# Side-chain swaps in a minibinder against ribosomal protein bS16

The target was small ribosomal subunit protein bS16 from Bdellovibrionales.

Target sequence: MVVIRLARFGKKHLSLYRVTVADQKYAATGRYLEIVGHFNQIPKGKDVGLTLKMDRVNHWIKLGAKPTERVMGLIRKYEKTEQKT

Starting binder sequence: SSEEEYRERLREVTRKATIQLEIMEIIYKDLIERGADKDEIEDQKEMINIPKKARVEFLANYSGPDLTFSNFSKLFKARVQ

In silico complex, binder last:
């Protein structure tokens, strides 16, 4: 089953997280099909440290990929950062 | 008015800081659910506390045009290092 999930990348205390499309049978930090997002725990600029390629996320969902509950939470937060108020 | 501009800047910084913290909490929950190493879980727990403390310092020392998420982020970064 293809899933969209979080994967840790980088060093302790400076961990960068990726949002990856991967086969569920592989480890979260192992083989993946595509990187569709990043989260930097220490923001480097004017914006929250979450970046998602929503066109790619939606593409994989249409093909049957299953986002984890945690990734669904990230998508909702990302939409808040994209909204103009 | 300058009061309206202050409120808008404060609202925007608070909104972004809250979203950042909420995402860090999501990562914490994901680590627990996946059974990540205890060190990784503890690191995330410590990382969440840093911006909570930096927010207090930020609100005490920054005003007017300096109420920006960029300045909050710099303060956060300084406390990590």

All structures and binding outcomes described here were computed, not measured.

## 1. R15P+I23W+Q44Y+E46G

Binder Ile23 lay against target Phe39, Leu50, Leu74 and Lys77. Binder Arg15 and Gln44 hydrogen-bonded to the target's Lys80 backbone and Gln41, respectively, while Glu46 grazed target His13.

Predicted affinity was far lower than for the starting design, and no reliable pose emerged. Proline may have disrupted the first helix, or the larger rings may have crowded the interface.

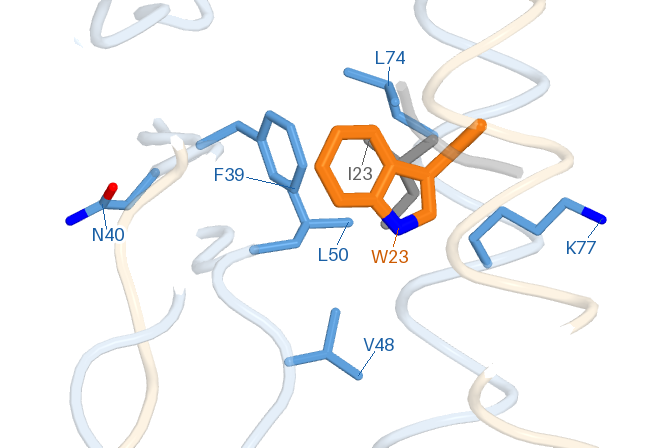
I23W overlaid on the earlier pose near target Phe39, Leu50 and Leu74, with the old side chain gray, the new one orange and target residues blue. In every panel, a dashed line is a polar contact in that particular model; the text follows the consensus of the predictions, so the two can differ.

## 2. L31Y+D39Y+F69L+K77F

Binder Phe69 rested on the target loop residues Pro43, Lys46, Asp47 and Val48. The binder's Lys77 touched target Ile42, its Leu31 brushed Tyr17, and its Asp39 had no steady partner.

These swaps were predicted to impair binding severely. The binder could not be placed with confidence, possibly because leucine covered the loop less well than a broad ring.

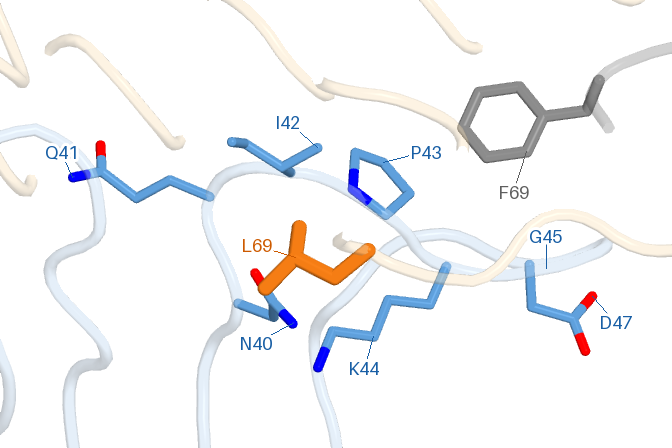
F69L overlaid on the earlier pose, near target Ile42, Pro43 and Asp47.

## 3. Q20T+E22Q+M47H+F69N

Binder Gln20 hydrogen-bonded to the target backbone at Asn40, Gln41 and Gly49. The binder's Glu22 formed a salt bridge with target Lys77, its Met47 touched Ile42, and its Phe69 covered the loop.

The candidate ranked far lower and gave no dependable complex. Threonine was probably too short to reproduce glutamine's bonds, although the lost charge and ring could also have mattered.

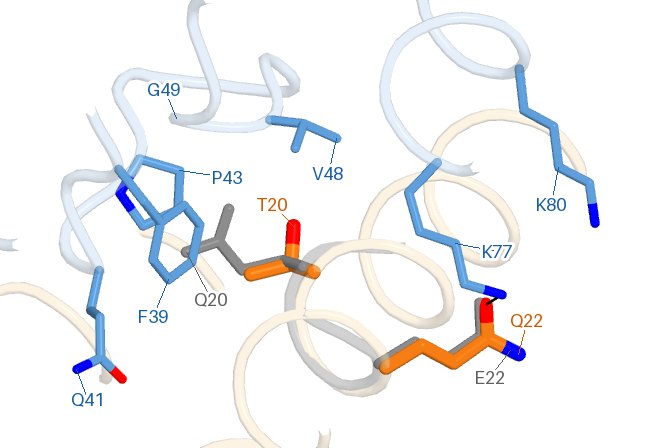
Q20T and E22Q with target Phe39, Gln41, Gly49 and Lys77.

## 4. I23Y+K29E+E33D+S73V

Binder Ile23 occupied the hydrophobic patch around target Phe39. Binder Lys29 lay against target Arg70, with which Glu33 formed a salt bridge, and binder Ser73 touched target Pro43.

This combination was predicted to improve binding and became the best design so far. Tyr23 kept isoleucine's contacts, reached target Val48 and hydrogen-bonded to target Thr81. Glu29 and Asp33 both paired with Arg70, though Asp33 sat near the like-charged target Glu69. Val73 stayed on Pro43. Fuller packing and better charge matching plausibly outweighed losses such as binder Arg15's backbone bond, but no swap was tested alone.

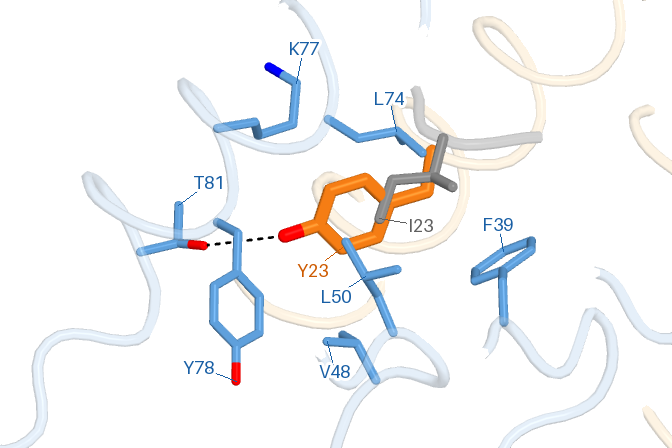
I23Y among target Phe39, Val48, Leu50, Leu74 and Thr81.

## 5. M47F+K74D

Binder Met47, in the second helix, touched target Ile42, whereas binder Lys74 made no lasting contact.

Predicted affinity was higher, and both swaps were carried forward into the best design so far. Phe47 spanned target His13, Gln41 and Ile42, Asp74 remained unengaged, and binder Tyr23 lost its bond to target Thr81. The ring's wider coverage was the likelier cause, though a charge effect from Asp74 could not be excluded.

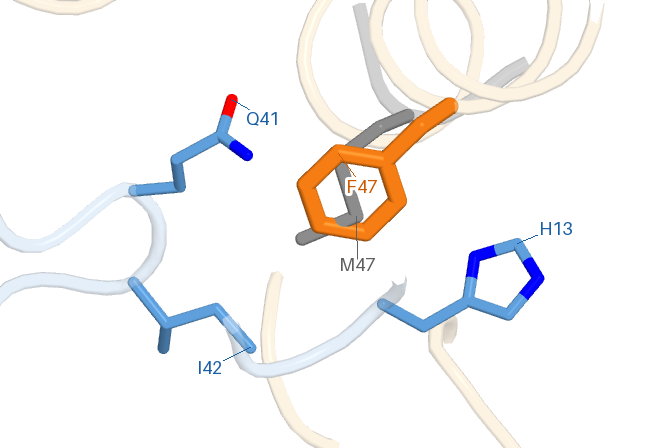
M47F beside target His13, Gln41 and Ile42.

## 6. E22V+Y23F+I26V+D30Y

Binder Glu22 paired with target Lys77, and Tyr23 filled the hydrophobic patch. Binder Ile26 and Asp30 both met target Arg70, and also touched target Leu74 and Leu6, respectively.

The swaps were predicted to diminish binding sharply, leaving no credible pose. Removing two acids beside basic target residues may have compounded the trimming of packed side chains.

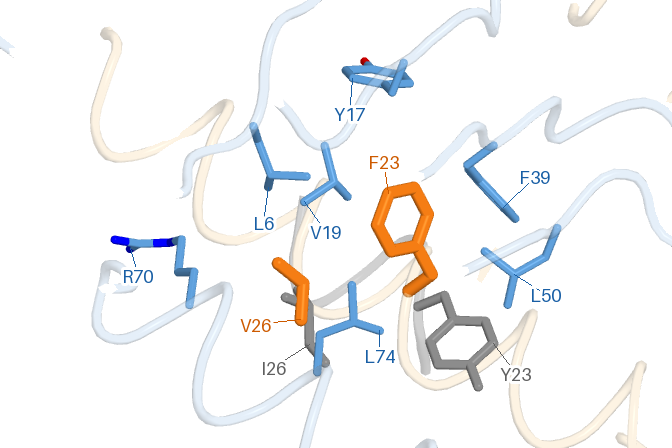
Y23F and I26V with target Phe39, Leu50, Arg70 and Leu74.

## 7. F47M+K77E

Binder Phe47 covered target His13, Gln41 and Ile42, and binder Lys77 also leaned on Ile42.

This candidate ranked lower than the best design so far. Met47 retained only His13, while Glu77 still touched Ile42 and binder Tyr23 regained its bond to target Thr81. The reduced coverage suggested that the ring mattered, although the charge reversal may have contributed.

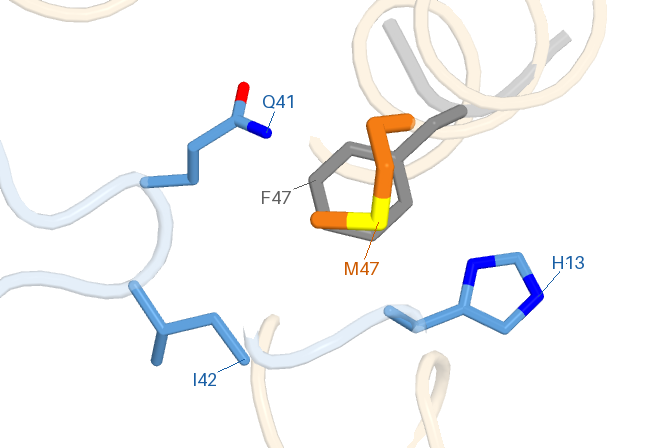
F47M beside target His13, Gln41 and Ile42.

## 8. E22D+I27M+E29R+R34Y

Binder Glu22 and Glu29 formed salt bridges with target Lys77 and Arg70, respectively. Binder Ile27 nestled against target Leu6, Tyr17 and Phe39, while binder Arg34 had no stable partner.

Predicted affinity was much lower, and the binding geometry was uncertain. Arg29 may have repelled Arg70, and the shorter Asp22 may have struggled to reach Lys77.

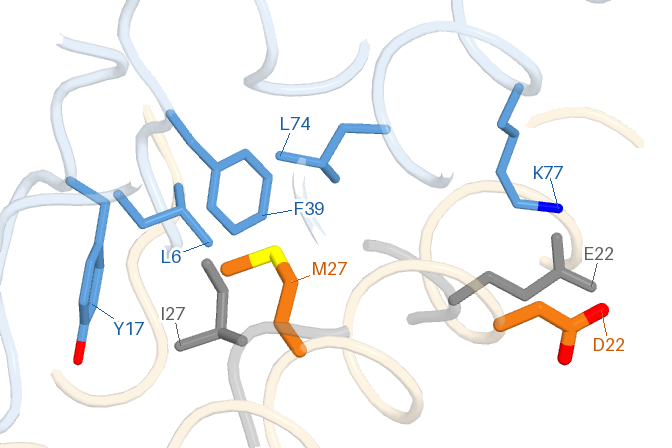
I27M and E22D overlaid on the earlier pose, with target Leu6, Tyr17, Phe39 and Lys77.

## 9. Y23I+E29K+F47M+A60K

Three swaps restored starting residues where binder Tyr23 met the hydrophobic patch, Glu29 met target Arg70, and Phe47 met target His13, Gln41 and Ile42. Binder Ala60 had no regular contact.

Together they were predicted to impair binding. Ile23 no longer reached target Val48, Lys29 touched Arg70 without a salt bridge, and Met47 lost His13. Lys60 found no partner. These losses apparently outweighed contacts recovered by binder Arg15 and Ile26.

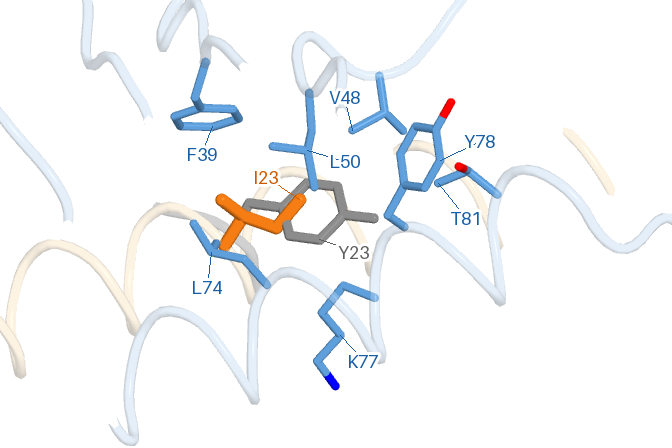
Y23I among target Phe39, Val48, Leu50 and Leu74.

## 10. S70T+K77P

In the binder's third helix, Ser70 skimmed target Gly45 and Lys46, and Lys77 rested on target Ile42.

The pair ranked far lower. Thr70 only grazed Gly45, Pro77 left Ile42, and binder Phe69 lost target Val48. Binder Asp43 traded its salt bridge with target Lys12 for a hydrogen bond to His13. Proline, which lacks the amide hydrogen needed for helical bonding, probably distorted the helix.

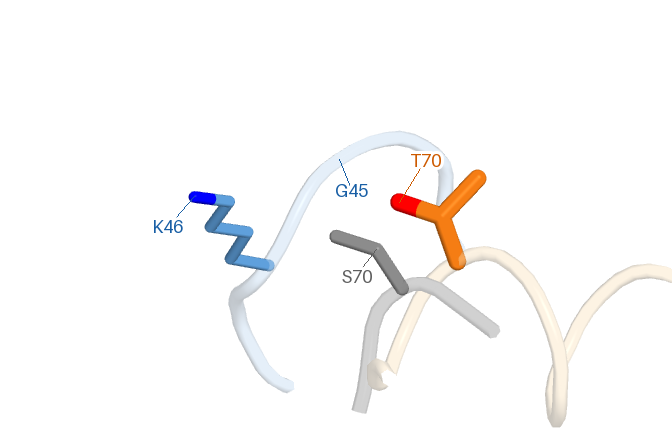
S70T next to target Gly45 and Lys46.

## 11. K16R+F69L

Binder Lys16 engaged the target loop through a backbone hydrogen bond at Lys46, a salt bridge with Asp47 and contact with Val48. Binder Phe69 covered the same residues and Pro43.

These swaps were predicted to diminish binding greatly. The pose shifted, both new side chains made only glancing contacts, and binder Ile19 and Tyr23 lost Val48. Binder Gln20 also lost its bond to target Gly49. Lys16, Phe69 or both thus appeared to hold the binder in register with the loop.

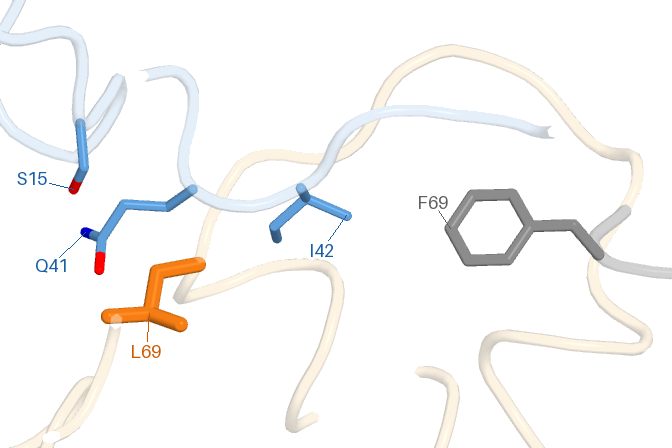
F69L with the old binder overlaid on the new pose, near target Ser15, Gln41 and Ile42.

## 12. Y23I+E29L

Binder Tyr23 stretched across the hydrophobic patch to target Val48, and binder Glu29 paired with target Arg70.

Predicted affinity was far lower. Ile23 fell short of Val48, Leu29 touched Arg70 without offsetting its charge, and binder Lys16 lost its backbone bond. This again suggested a role for the ring, the acid or both, but the contacts did not clearly explain why the drop exceeded that of candidate 9.

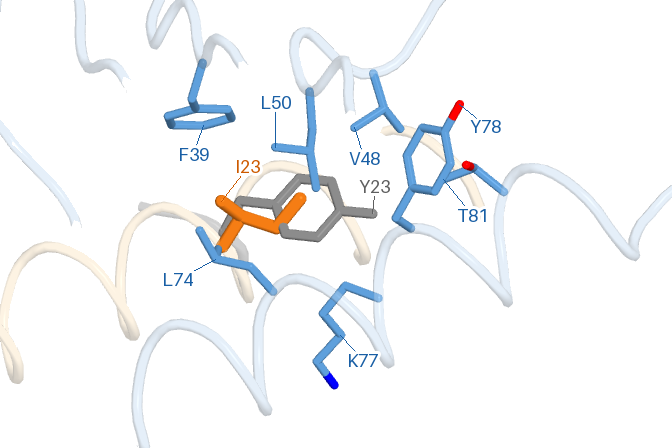
Y23I with target Phe39, Val48, Lys77 and Thr81.

## 13. D33E+Q44H

Binder Asp33 paired with target Arg70 close to Glu69, and binder Gln44 hydrogen-bonded to target Gln41.

The candidate ranked much lower, with no trustworthy placement. Because Glu33 had been accommodated in the starting design, replacing Gln44 was the stronger suspect, though Glu33 might have behaved differently beside binder Glu29.

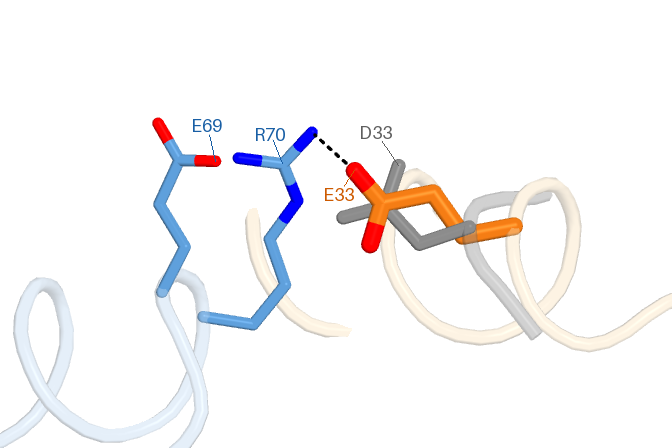
D33E beside target Glu69 and Arg70.

## 14. K16I+D30H+L31Y+D33Y

Binder Lys16 held the target loop, Asp30 and Asp33 lay against target Arg70, and binder Leu31 lightly touched target Tyr17.

This set was predicted to impair binding heavily, and the pose was unresolved. Losing charged partners at both ends of the first helix's contact face was a plausible cause, as was added bulk near Arg70.

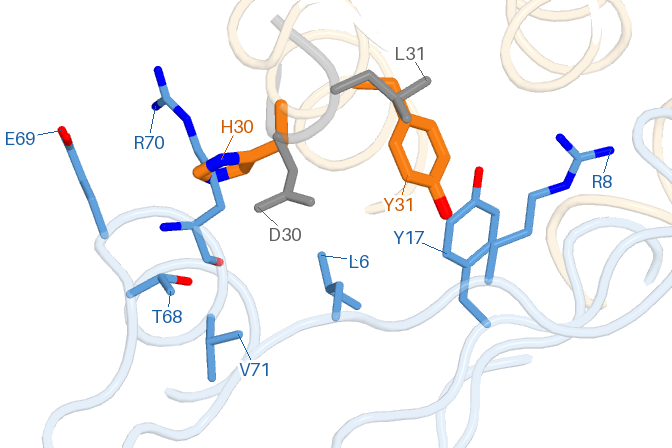
D30H and L31Y overlaid on the earlier pose, near target Leu6, Arg8, Tyr17 and Arg70.

## 15. Q20Y+D30Q+Q44L+V80F

Binder Gln20 bonded to the target backbone, and Gln44 to target Gln41. Binder Asp30 contacted target Leu6 and Arg70, while binder Val80 scarcely reached target Ile42.

Predicted affinity was much lower, and no convincing complex resulted. Tyrosine and leucine lack glutamine's side-chain amide, so the hydrogen bonds around Gln41 were probably disrupted.

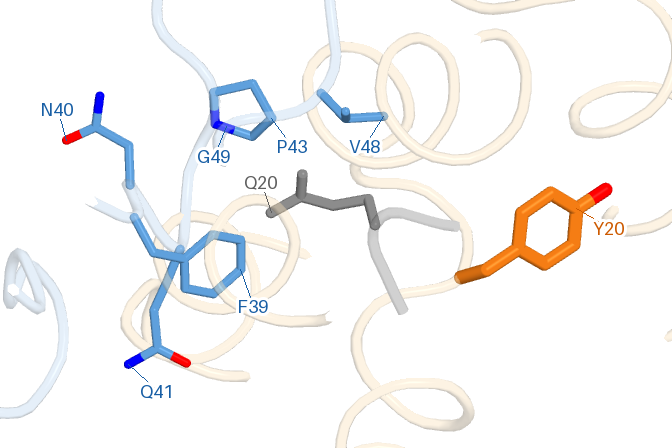
Q20Y overlaid on the earlier pose, among target Phe39, Asn40, Gln41 and Gly49.

## 16. M24A+Q44L

Binder Met24 lay against target Phe39 and Gln41, and binder Gln44 hydrogen-bonded to the latter.

The swaps were predicted to diminish binding strongly. In a shifted pose, Ala24 kept only Phe39 and Leu44 moved onto target Tyr17. Despite new contacts elsewhere, binder Lys16 lost its salt bridge and Gln20 its bonds to target Asn40 and Gly49. A looser hold on Gln41 may have let the binder slide.

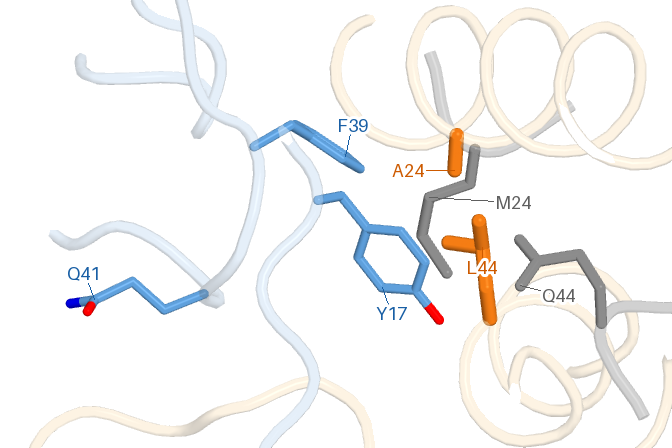
M24A and Q44L with target Tyr17, Phe39 and Gln41.

## The best design and what the predictions favored

Candidate 5 ranked highest overall, combining I23Y+K29E+E33D+S73V with M47F+K74D, and its interface was modelled with confidence.

Final binder sequence: SSEEEYRERLREVTRKATIQLEYMEIIYEDLIDRGADKDEIEDQKEFINIPKKARVEFLANYSGPDLTFSNFVDLFKARVQ

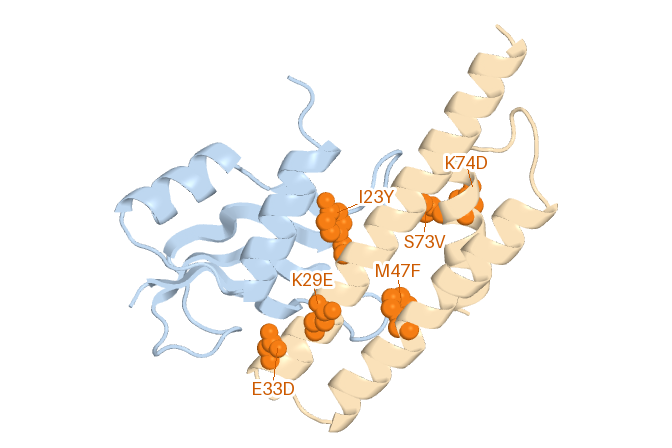
The final complex, with the target pale blue, the binder pale orange and side chains that differ from the start as orange spheres.

The predictions favored a hydrophobic face on the binder's first helix, with Tyr23 flanked by Ile19, Met24, Ile26 and Ile27, covering the target surface around Phe39, Val48 and Leu74. Acids suited the basic rim: binder Glu22 faced target Lys77, binder Glu29, Asp30 and Asp33 surrounded target Arg70, and binder Glu40 and Asp43 met target Arg8 and Lys12.

Along the target's Asn40 to Gly49 stretch, the predictions favored both polar anchoring and broad packing. On the binder, this meant lysine at 16, glutamine amides at 20 and 44, and aromatic rings at 47 and 69, alongside Val73 and the unvaried Phe76.

Because swaps were always combined, individual penalties remained inferences. With that caveat, the predictions argued against prolines within the binder's helices, smaller side chains at 23, 24, 47 or 69, loss of the acids facing target Arg70, and replacement of binder Lys16, Gln20 or Gln44.